Interviewer: The target is a bacterial protein containing a pyruvate/ketoisovalerate oxidoreductase catalytic domain. Its sequence is: MLLEEYIFAGFGGQGIMTIGQFAAYAGMIQGYDTAWIPSYGPESRGGTANCNVVISDDVIGSPHTHSPNGVIVMNAPSFDRFEPEVRKGGVLVVNTNLATQSSERSDIKAAYVPCADIALEVGNEILVSVVALGAFNALKKVVSDENMEQAIKWKIPQARKDLIDLNVRAYYAGKEYLEST

The starting design is a 72-residue minibinder: DDDDDDDIFVVFRDDDDGELRPYRYIRRSDLRPGEVFEFELEVNGYTYRVYIVRGPDDDDGVVSLSFRRVRR

Predicted complex (target, then binder):
């Protein structure tokens, strides 16, 4: 029984919604049931965004989730909101360029990744969330790298092959950062 | 302006060359508030029922996406 419940969170414009769809598409390509459910900050906090991703080897029935078992936080407000919600035994990826906090929890696996620095080295700071996704999947490994690549190719229009290449490189840059550390 | 097109791409398998590629691009503005768009899709030997759902909010309807594998 596989049940993965993720929250990806950051500012609007960081590509949070996009990487959520990459994960959901990759899970579907891999033969799982998946759901992607976006959410925007309630009060006029301006520019906050998050999404929920569910991946399961069975029918996704109840939307009830008490806590996610995988979280990406791209900034300090998202860290404050969602780090406490990570399930015991879950994973947390923190973009250290915009979030300086460290989790004090000993019951989760937290990775601290300079996603913006890595994205710039790949070619463009817009890739920041894709770097985070690569690091995240290095920890979770629920979907294969091949299926994640297909999800990127599926989501990004074929007329923009340059963006597909950049996103794939950013994904692997994030993954390799964690695998080399 | 609600033209932040977080496009929801639906990838259909191209039977002619076997490559997965977008067949149809669906944008948030293509759905009315409360509308459910659903269809079947075949990917890697699996049949999926795809649901694209726009929330009831007239102004900023949030669009969700799910893939439910058809089981026989």
């Amino acid at each position: 029984m596989l049940l993965e419940e993720y929250i990806f969170a950051g500012f609007g414009g960081q590509g949070i919604m996009t990487i959520g769809q990459f994960a959901a598409y990759a899970g579907m390509i891999q033969g799982y049931d998946t759901a992607w459910i976006p959410s925007y900050g309630p009060e006029s906090r301006g520019g906050t965004a998050n999404c929920n991703v569910v991946i399961s080897d069975d029918v996704i029935g109840s939307p009830h989730t008490h806590s996610p078992n995988g979280v990406i936080v791209m900034n300090a407000p998202s860290f404050d909101r969602f780090e406490p919600e990570v399930r015991k035994g879950g994973v947390l990826v923190v973009n250290t360029n915009l979030a300086t906090q460290s989790s004090e929890r000993s019951d989760i696996k937290a990775a601290y990744v300079p996603c913006a620095d890595i994205a710039l080295e790949v070619g463009n700071e817009i890739l920041v969330s894709v770097v985070a996704l690569g690091a995240f999947n290095a920890l979770k490994k629920v979907v294969s790298d091949e299926n994640m690549e297909q999800a990127i190719k599926w989501k990004i229009p074929q007329a923009r092959k340059d963006l597909i290449d950049l996103n794939v490189r950013a994904y692997y840059a994030g993954k390799e950062y964690l695998e080399s550390t | 302006d609600d033209d932040d097109d977080d496009d929801i791409f639906v990838v259909f398998r191209d039977d002619d060359d076997g490559e997965l590629r977008p067949y149809r691009y669906i944008r948030r503005s293509d759905l009315r508030p409360g509308e459910v768009f659903e269809f079947e899709l075949e990917v890697n030997g699996y049949t999926y029922r795809v649901y694209i759902v726009r929330g009831p909010d007239d102004d900023d309807g949030v669009v969700s996406l799910s893939f439910r594998r058809v089981r026989r």

Where does it sit?

Designer: Across a site made of helices, strands and loops. Binder L65 and F67, in the fifth strand, pair backbones with target W36 and T34. Binder L41, Y48 and F67 gather around M28 on a target helix, while the binder's acidic N-terminal loop reaches target K155. All structures and outcomes here are computed rather than measured, with each effect inferred by comparing predicted interfaces.

Interviewer: What happens in the first step, with binder mutations I8L and Y48W?

Designer: The variant is predicted to bind about as well as the start, which remains the parent sequence. L8 gains a backbone hydrogen bond to target K155. W48 still rests against target M28, G31 and Y32, but loses the tyrosine's hydrogen bonds to their backbone. These changes may be minor, or may cancel.

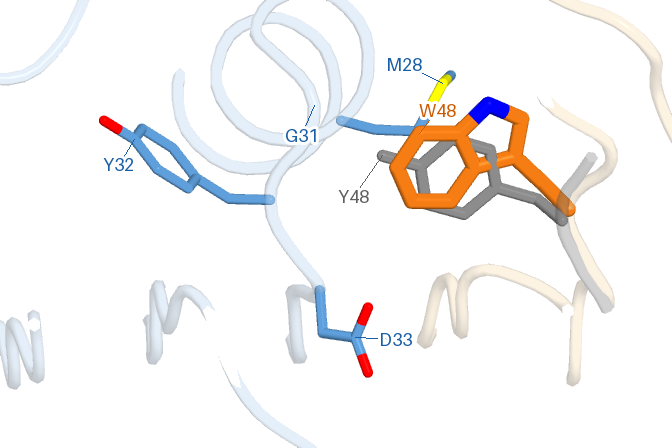
Y48W beside target M28, G31, Y32 and D33, with the old side chain gray, the new one orange and target residues blue. Each close-up shows one of several predicted models, with close polar atoms joined by dashes; the text follows the consensus of the predictions, so the two can differ.

Interviewer: And N44R?

Designer: It performs about the same in silico and is not kept. This loop residue trades a hydrogen bond to the backbone of target I29 for packing against I29 and a bond to target N147, apparently an even exchange.

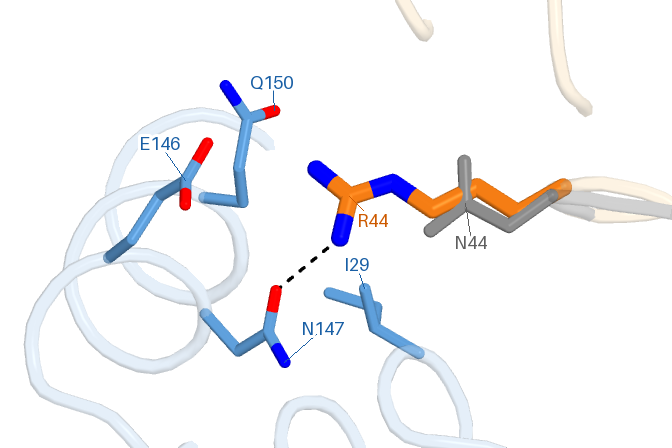
N44R with target I29, E146, N147 and Q150.

Interviewer: What about V63K with S64I?

Designer: That pair is predicted to bind far worse. In the parent sequence, V63 grazes target W36 and P38, and S64 lies against target I37. The variant cannot be placed reliably. Added charge or bulk may disturb the neighbouring strand pairing, but neither mutation can be singled out.

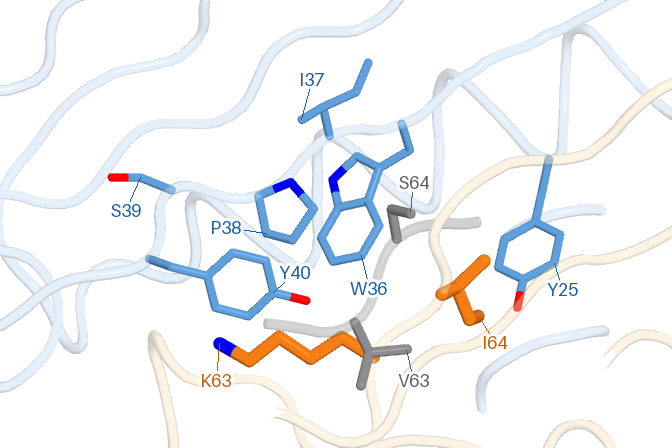
V63K and S64I near target W36, I37 and P38.

Interviewer: What does R69L do?

Designer: It is expected to give a much weaker binder. R69 hydrogen-bonds to the backbone of target G31 and, through its own backbone, to target D33. With leucine, no dependable pose emerges. A long, positive side chain probably suits this polar, acidic edge better.

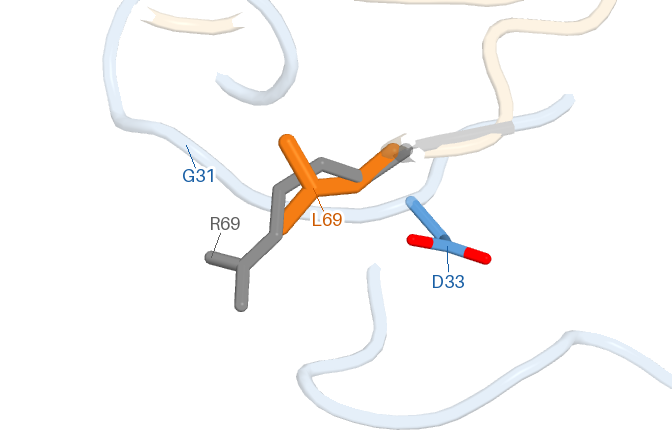
R69L with target G31 and D33.

Interviewer: How do R21V and Y48V fare?

Designer: Predicted binding is essentially unchanged, so the parent sequence stays. Position 21 has no lasting target contact either way. V48 keeps only the packing against target M28, suggesting that the tyrosine's hydrogen bonds are dispensable in this background.

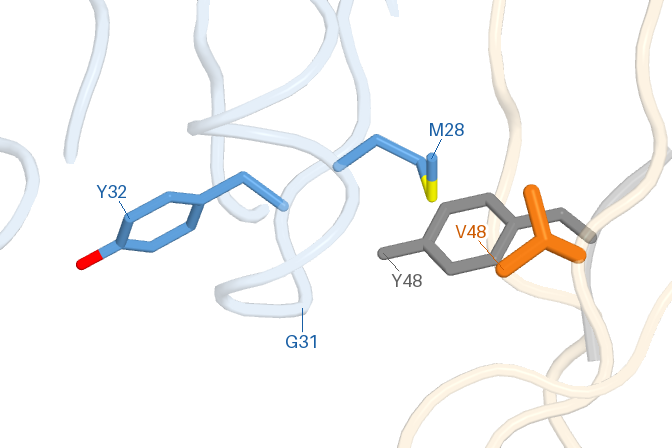
Y48V with target M28, G31 and Y32.

Interviewer: And V63I with F67L?

Designer: This variant underperforms in silico. Position 63 still only brushes target W36 and P38. L67 retains the backbone pairing and the contacts with target Y25 and M28, even adding target A24, while binder S66 leaves target A35. An aromatic ring may fill the space better, though the pair doesn't isolate that.

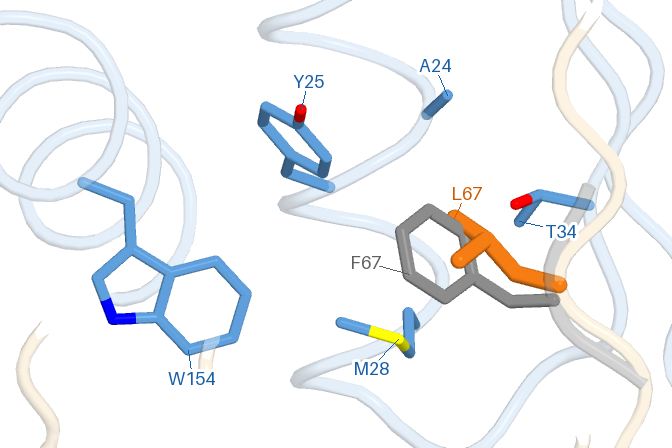
F67L among target A24, Y25, M28 and T34.

Interviewer: What comes of D7N with Y48L?

Designer: It is predicted to bind far worse. D7 had a backbone hydrogen bond to target K155, and Y48 met target M28, G31 and Y32, but the variant has no trustworthy pose to compare. Since tryptophan and valine were tolerated at 48, D7N is a suspect, although leucine's shape could also matter.

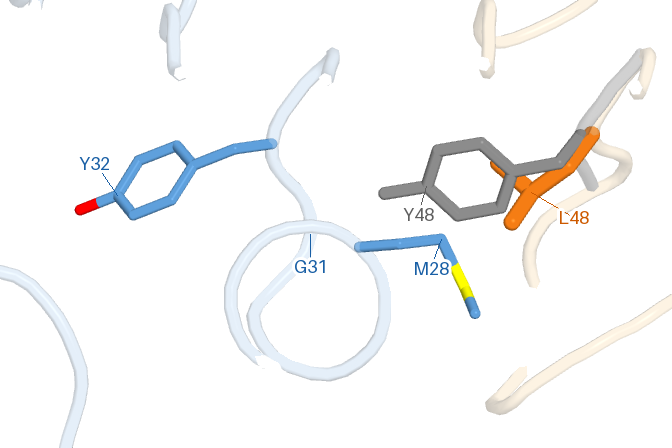
Y48L laid onto the earlier design's pose, with target M28, G31 and Y32.

Interviewer: What about D5L with L41F?

Designer: This variant outperforms by a wide margin in silico and becomes the parent sequence. D5 had no stable contact, whereas L5 nestles against target T18 and I156 and makes a backbone hydrogen bond to target K155. Its neighbour D6 gains packing with target M17 and hydrogen bonds to target T18. F41 touches target M28 as leucine did, while binder V43 and N44 lose their contacts. A hydrophobic anchor for the acidic loop is a plausible explanation, but the two mutations share the credit.

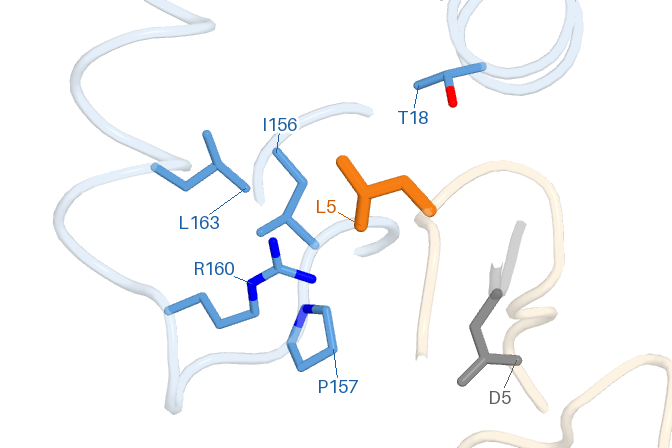
D5L with the old binder laid onto the new pose, near target T18, I156 and P157.

Interviewer: How does F67Y compare?

Designer: It is expected to be a much weaker binder. Y67 keeps the same contacts with target Y25, M28 and T34, yet binder L5 loses target T18, and binder R69 loses a salt bridge to target D33. The added hydroxyl may fit poorly in this hydrophobic spot and nudge the rest of the interface.

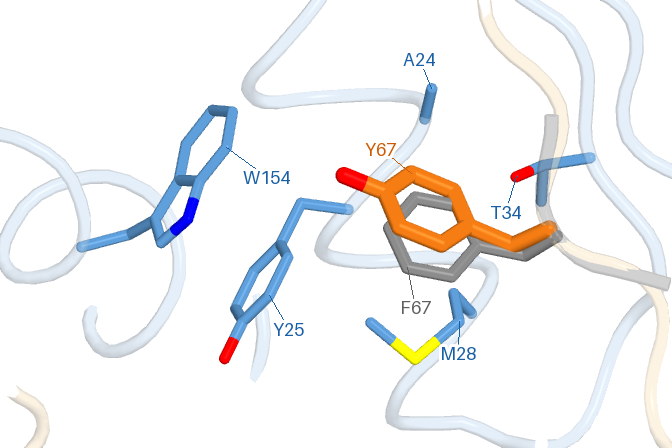
F67Y among target A24, Y25, M28 and T34.

Interviewer: And Y48R?

Designer: It underperforms heavily in silico. Arginine still lies against target M28 and G31, but hydrogen-bonds only to G31, and binder L5 loses its packing. Valine lacked those hydrogen bonds without apparent cost, so the trouble may be the charge beside target M28, or a less tolerant parent sequence.

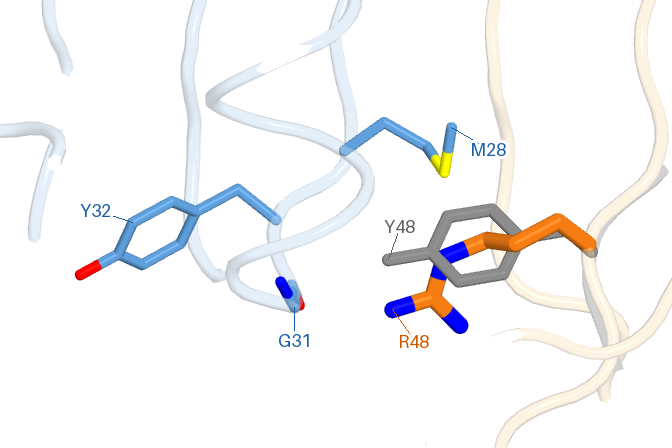
Y48R with target M28, G31 and Y32.

Interviewer: What does F39Y do?

Designer: It is predicted to bind better and is carried forward. Neither residue makes a steady target contact from this third-strand position, although binder Y48 regains packing against target Y32. The effect may be indirect; the contacts don't really explain it.

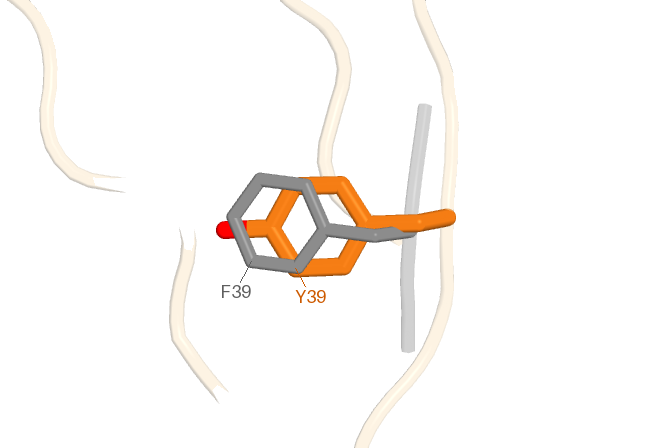
F39Y, with no target residue close enough to be drawn.

Interviewer: What about V10P with Y25F, both on the binder?

Designer: Together they are expected to make a weaker binder. In the current parent sequence, V10 has a backbone hydrogen bond to the target's Y25. Proline, which has no amide hydrogen, keeps the packing there but loses that bond. Binder F25 stays against target P157 but lacks the hydroxyl to bond with the backbone of target W154. Binder F9 and F12 also lose packing, and gains elsewhere apparently don't compensate.

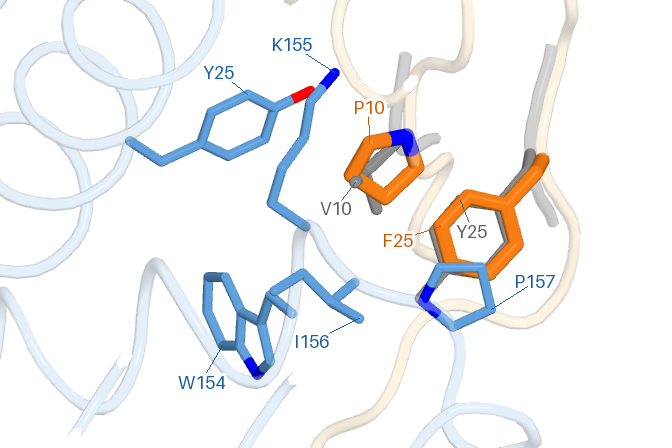
Y25F and V10P with target Y25, W154, K155 and P157.

Interviewer: And Y25F with N44R?

Designer: This pair is predicted to bind worse. Position 44 has no persistent contact before or after, while F25 again loses the bond to target W154. N44R alone was neutral in the starting design, which points toward the missing hydroxyl without proving it.

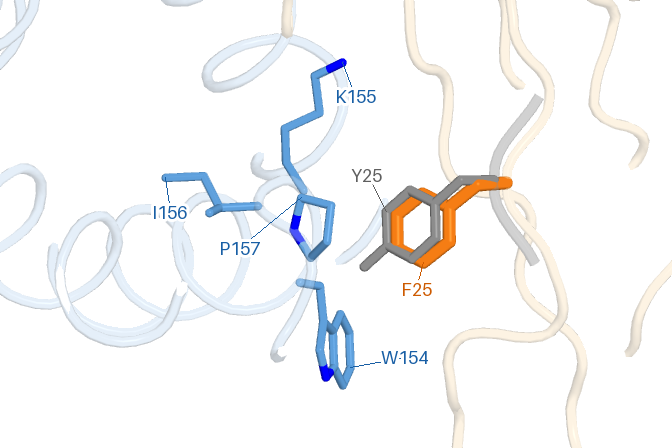
Y25F with target W154, K155, I156 and P157.

Interviewer: How about Y25F with D60R?

Designer: It underperforms sharply in silico. F25 loses the same bond and now scarcely reaches target P157. Position 60 goes from no steady contact to skimming target Y40, and binder V10, L20 and P22 lose packing. The charge reversal may add to the cost of Y25F.

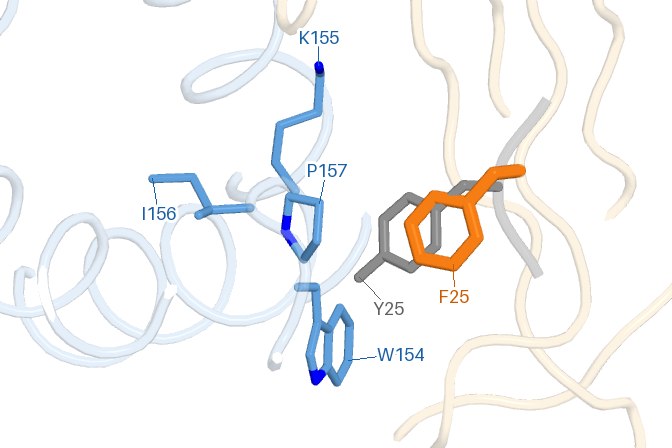
Y25F beside target W154 through P157.

Interviewer: What happens with F12L and V62L?

Designer: The variant is expected to be a comparable binder and is not adopted. L12 keeps target W154 but gives up target Y25 and M28, while L62 covers target P38 and Y40 as valine did. Binder V10 gains contact with target W154, perhaps offsetting losses that include binder R69's salt bridge.

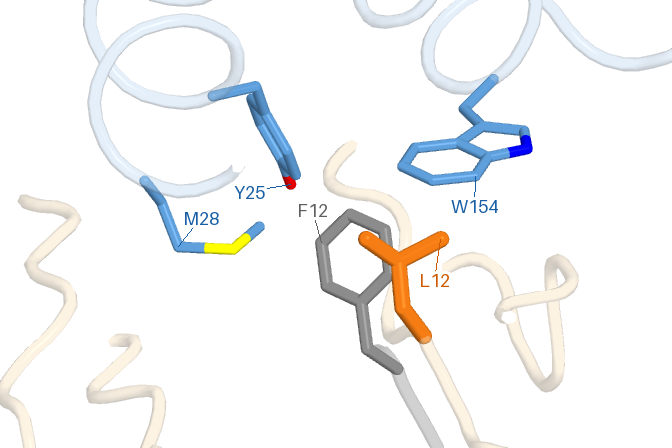
F12L with target Y25, M28 and W154.

Interviewer: And L5A with Y25I?

Designer: That variant is predicted to bind far worse. The pose shifts, and A5 touches target M17 in place of T18, I156 and K155. I25 makes no lasting contact, and binder D6 loses its hold on target M17 and T18. Both new side chains may be too short to reach the old partners.

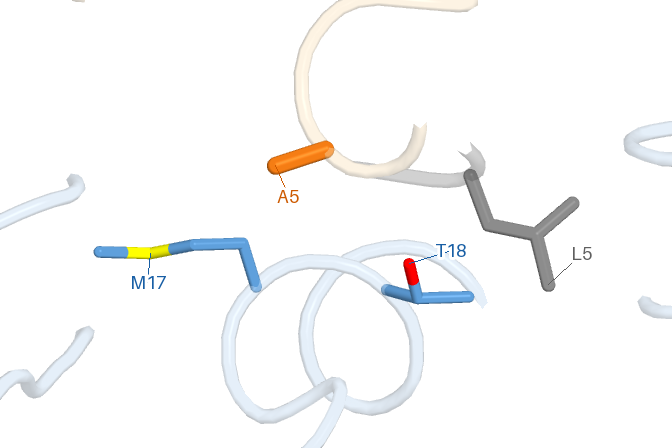
L5A with the old binder laid onto the new pose, near target M17 and T18.

Interviewer: What about L5Y with F67Y?

Designer: A much weaker binder is expected. Y5 gives up leucine's contacts and merely grazes target W36, while Y67 keeps the phenylalanine's partners. F67Y was already very costly alone, so the share due to L5Y is unclear.

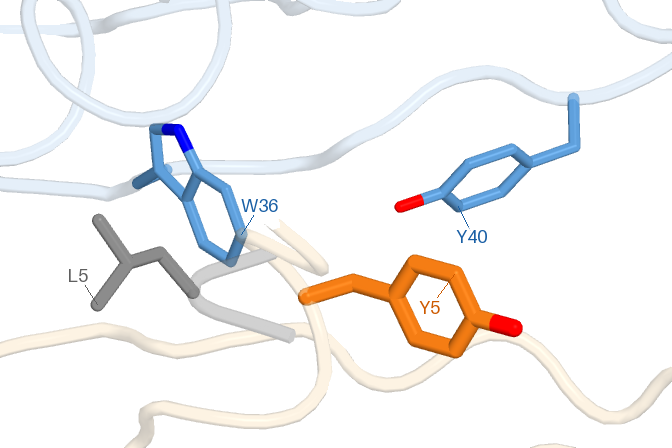
L5Y with the old binder laid onto the new pose, near target W36 and Y40.

Interviewer: Which design comes out best overall?

Designer: The one carrying D5L, L41F and F39Y. It is predicted to bind far better than the start, with a confidently modelled interface. Its sequence is: DDDDLDDIFVVFRDDDDGELRPYRYIRRSDLRPGEVFEYEFEVNGYTYRVYIVRGPDDDDGVVSLSFRRVRR

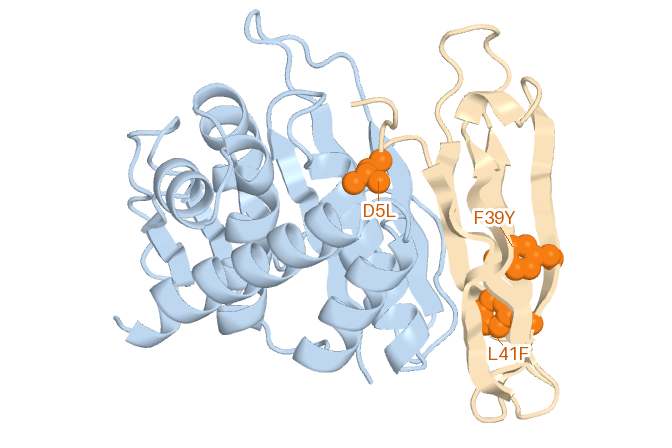
The whole final complex, with the target pale blue, the binder pale orange and side chains that differ from the start as orange spheres.

Interviewer: So what does this target want from a binder?

Designer: The predictions favor a strand paired with target T34 and W36, carrying hydrophobic L65 and F67 against target Y25, and R69 at the acidic edge near target D33. They favor hydrophobic cover for target M28, supplied here by binder F41, Y48 and F67 among others. Along the target's W154 to P157 stretch, they favor leucine at binder position 5 and a tyrosine, hydroxyl included, at 25, though both readings rest on paired mutations. Tyrosine is also preferred at binder position 39, away from direct contact, while 12 and 62 tolerate leucine together.

They disfavor a hydroxyl on binder F67, arginine at 48 and leucine at 69. The paired mutations also warn against proline at 10, and against added charge and bulk at 63 and 64, just before the strand pairing.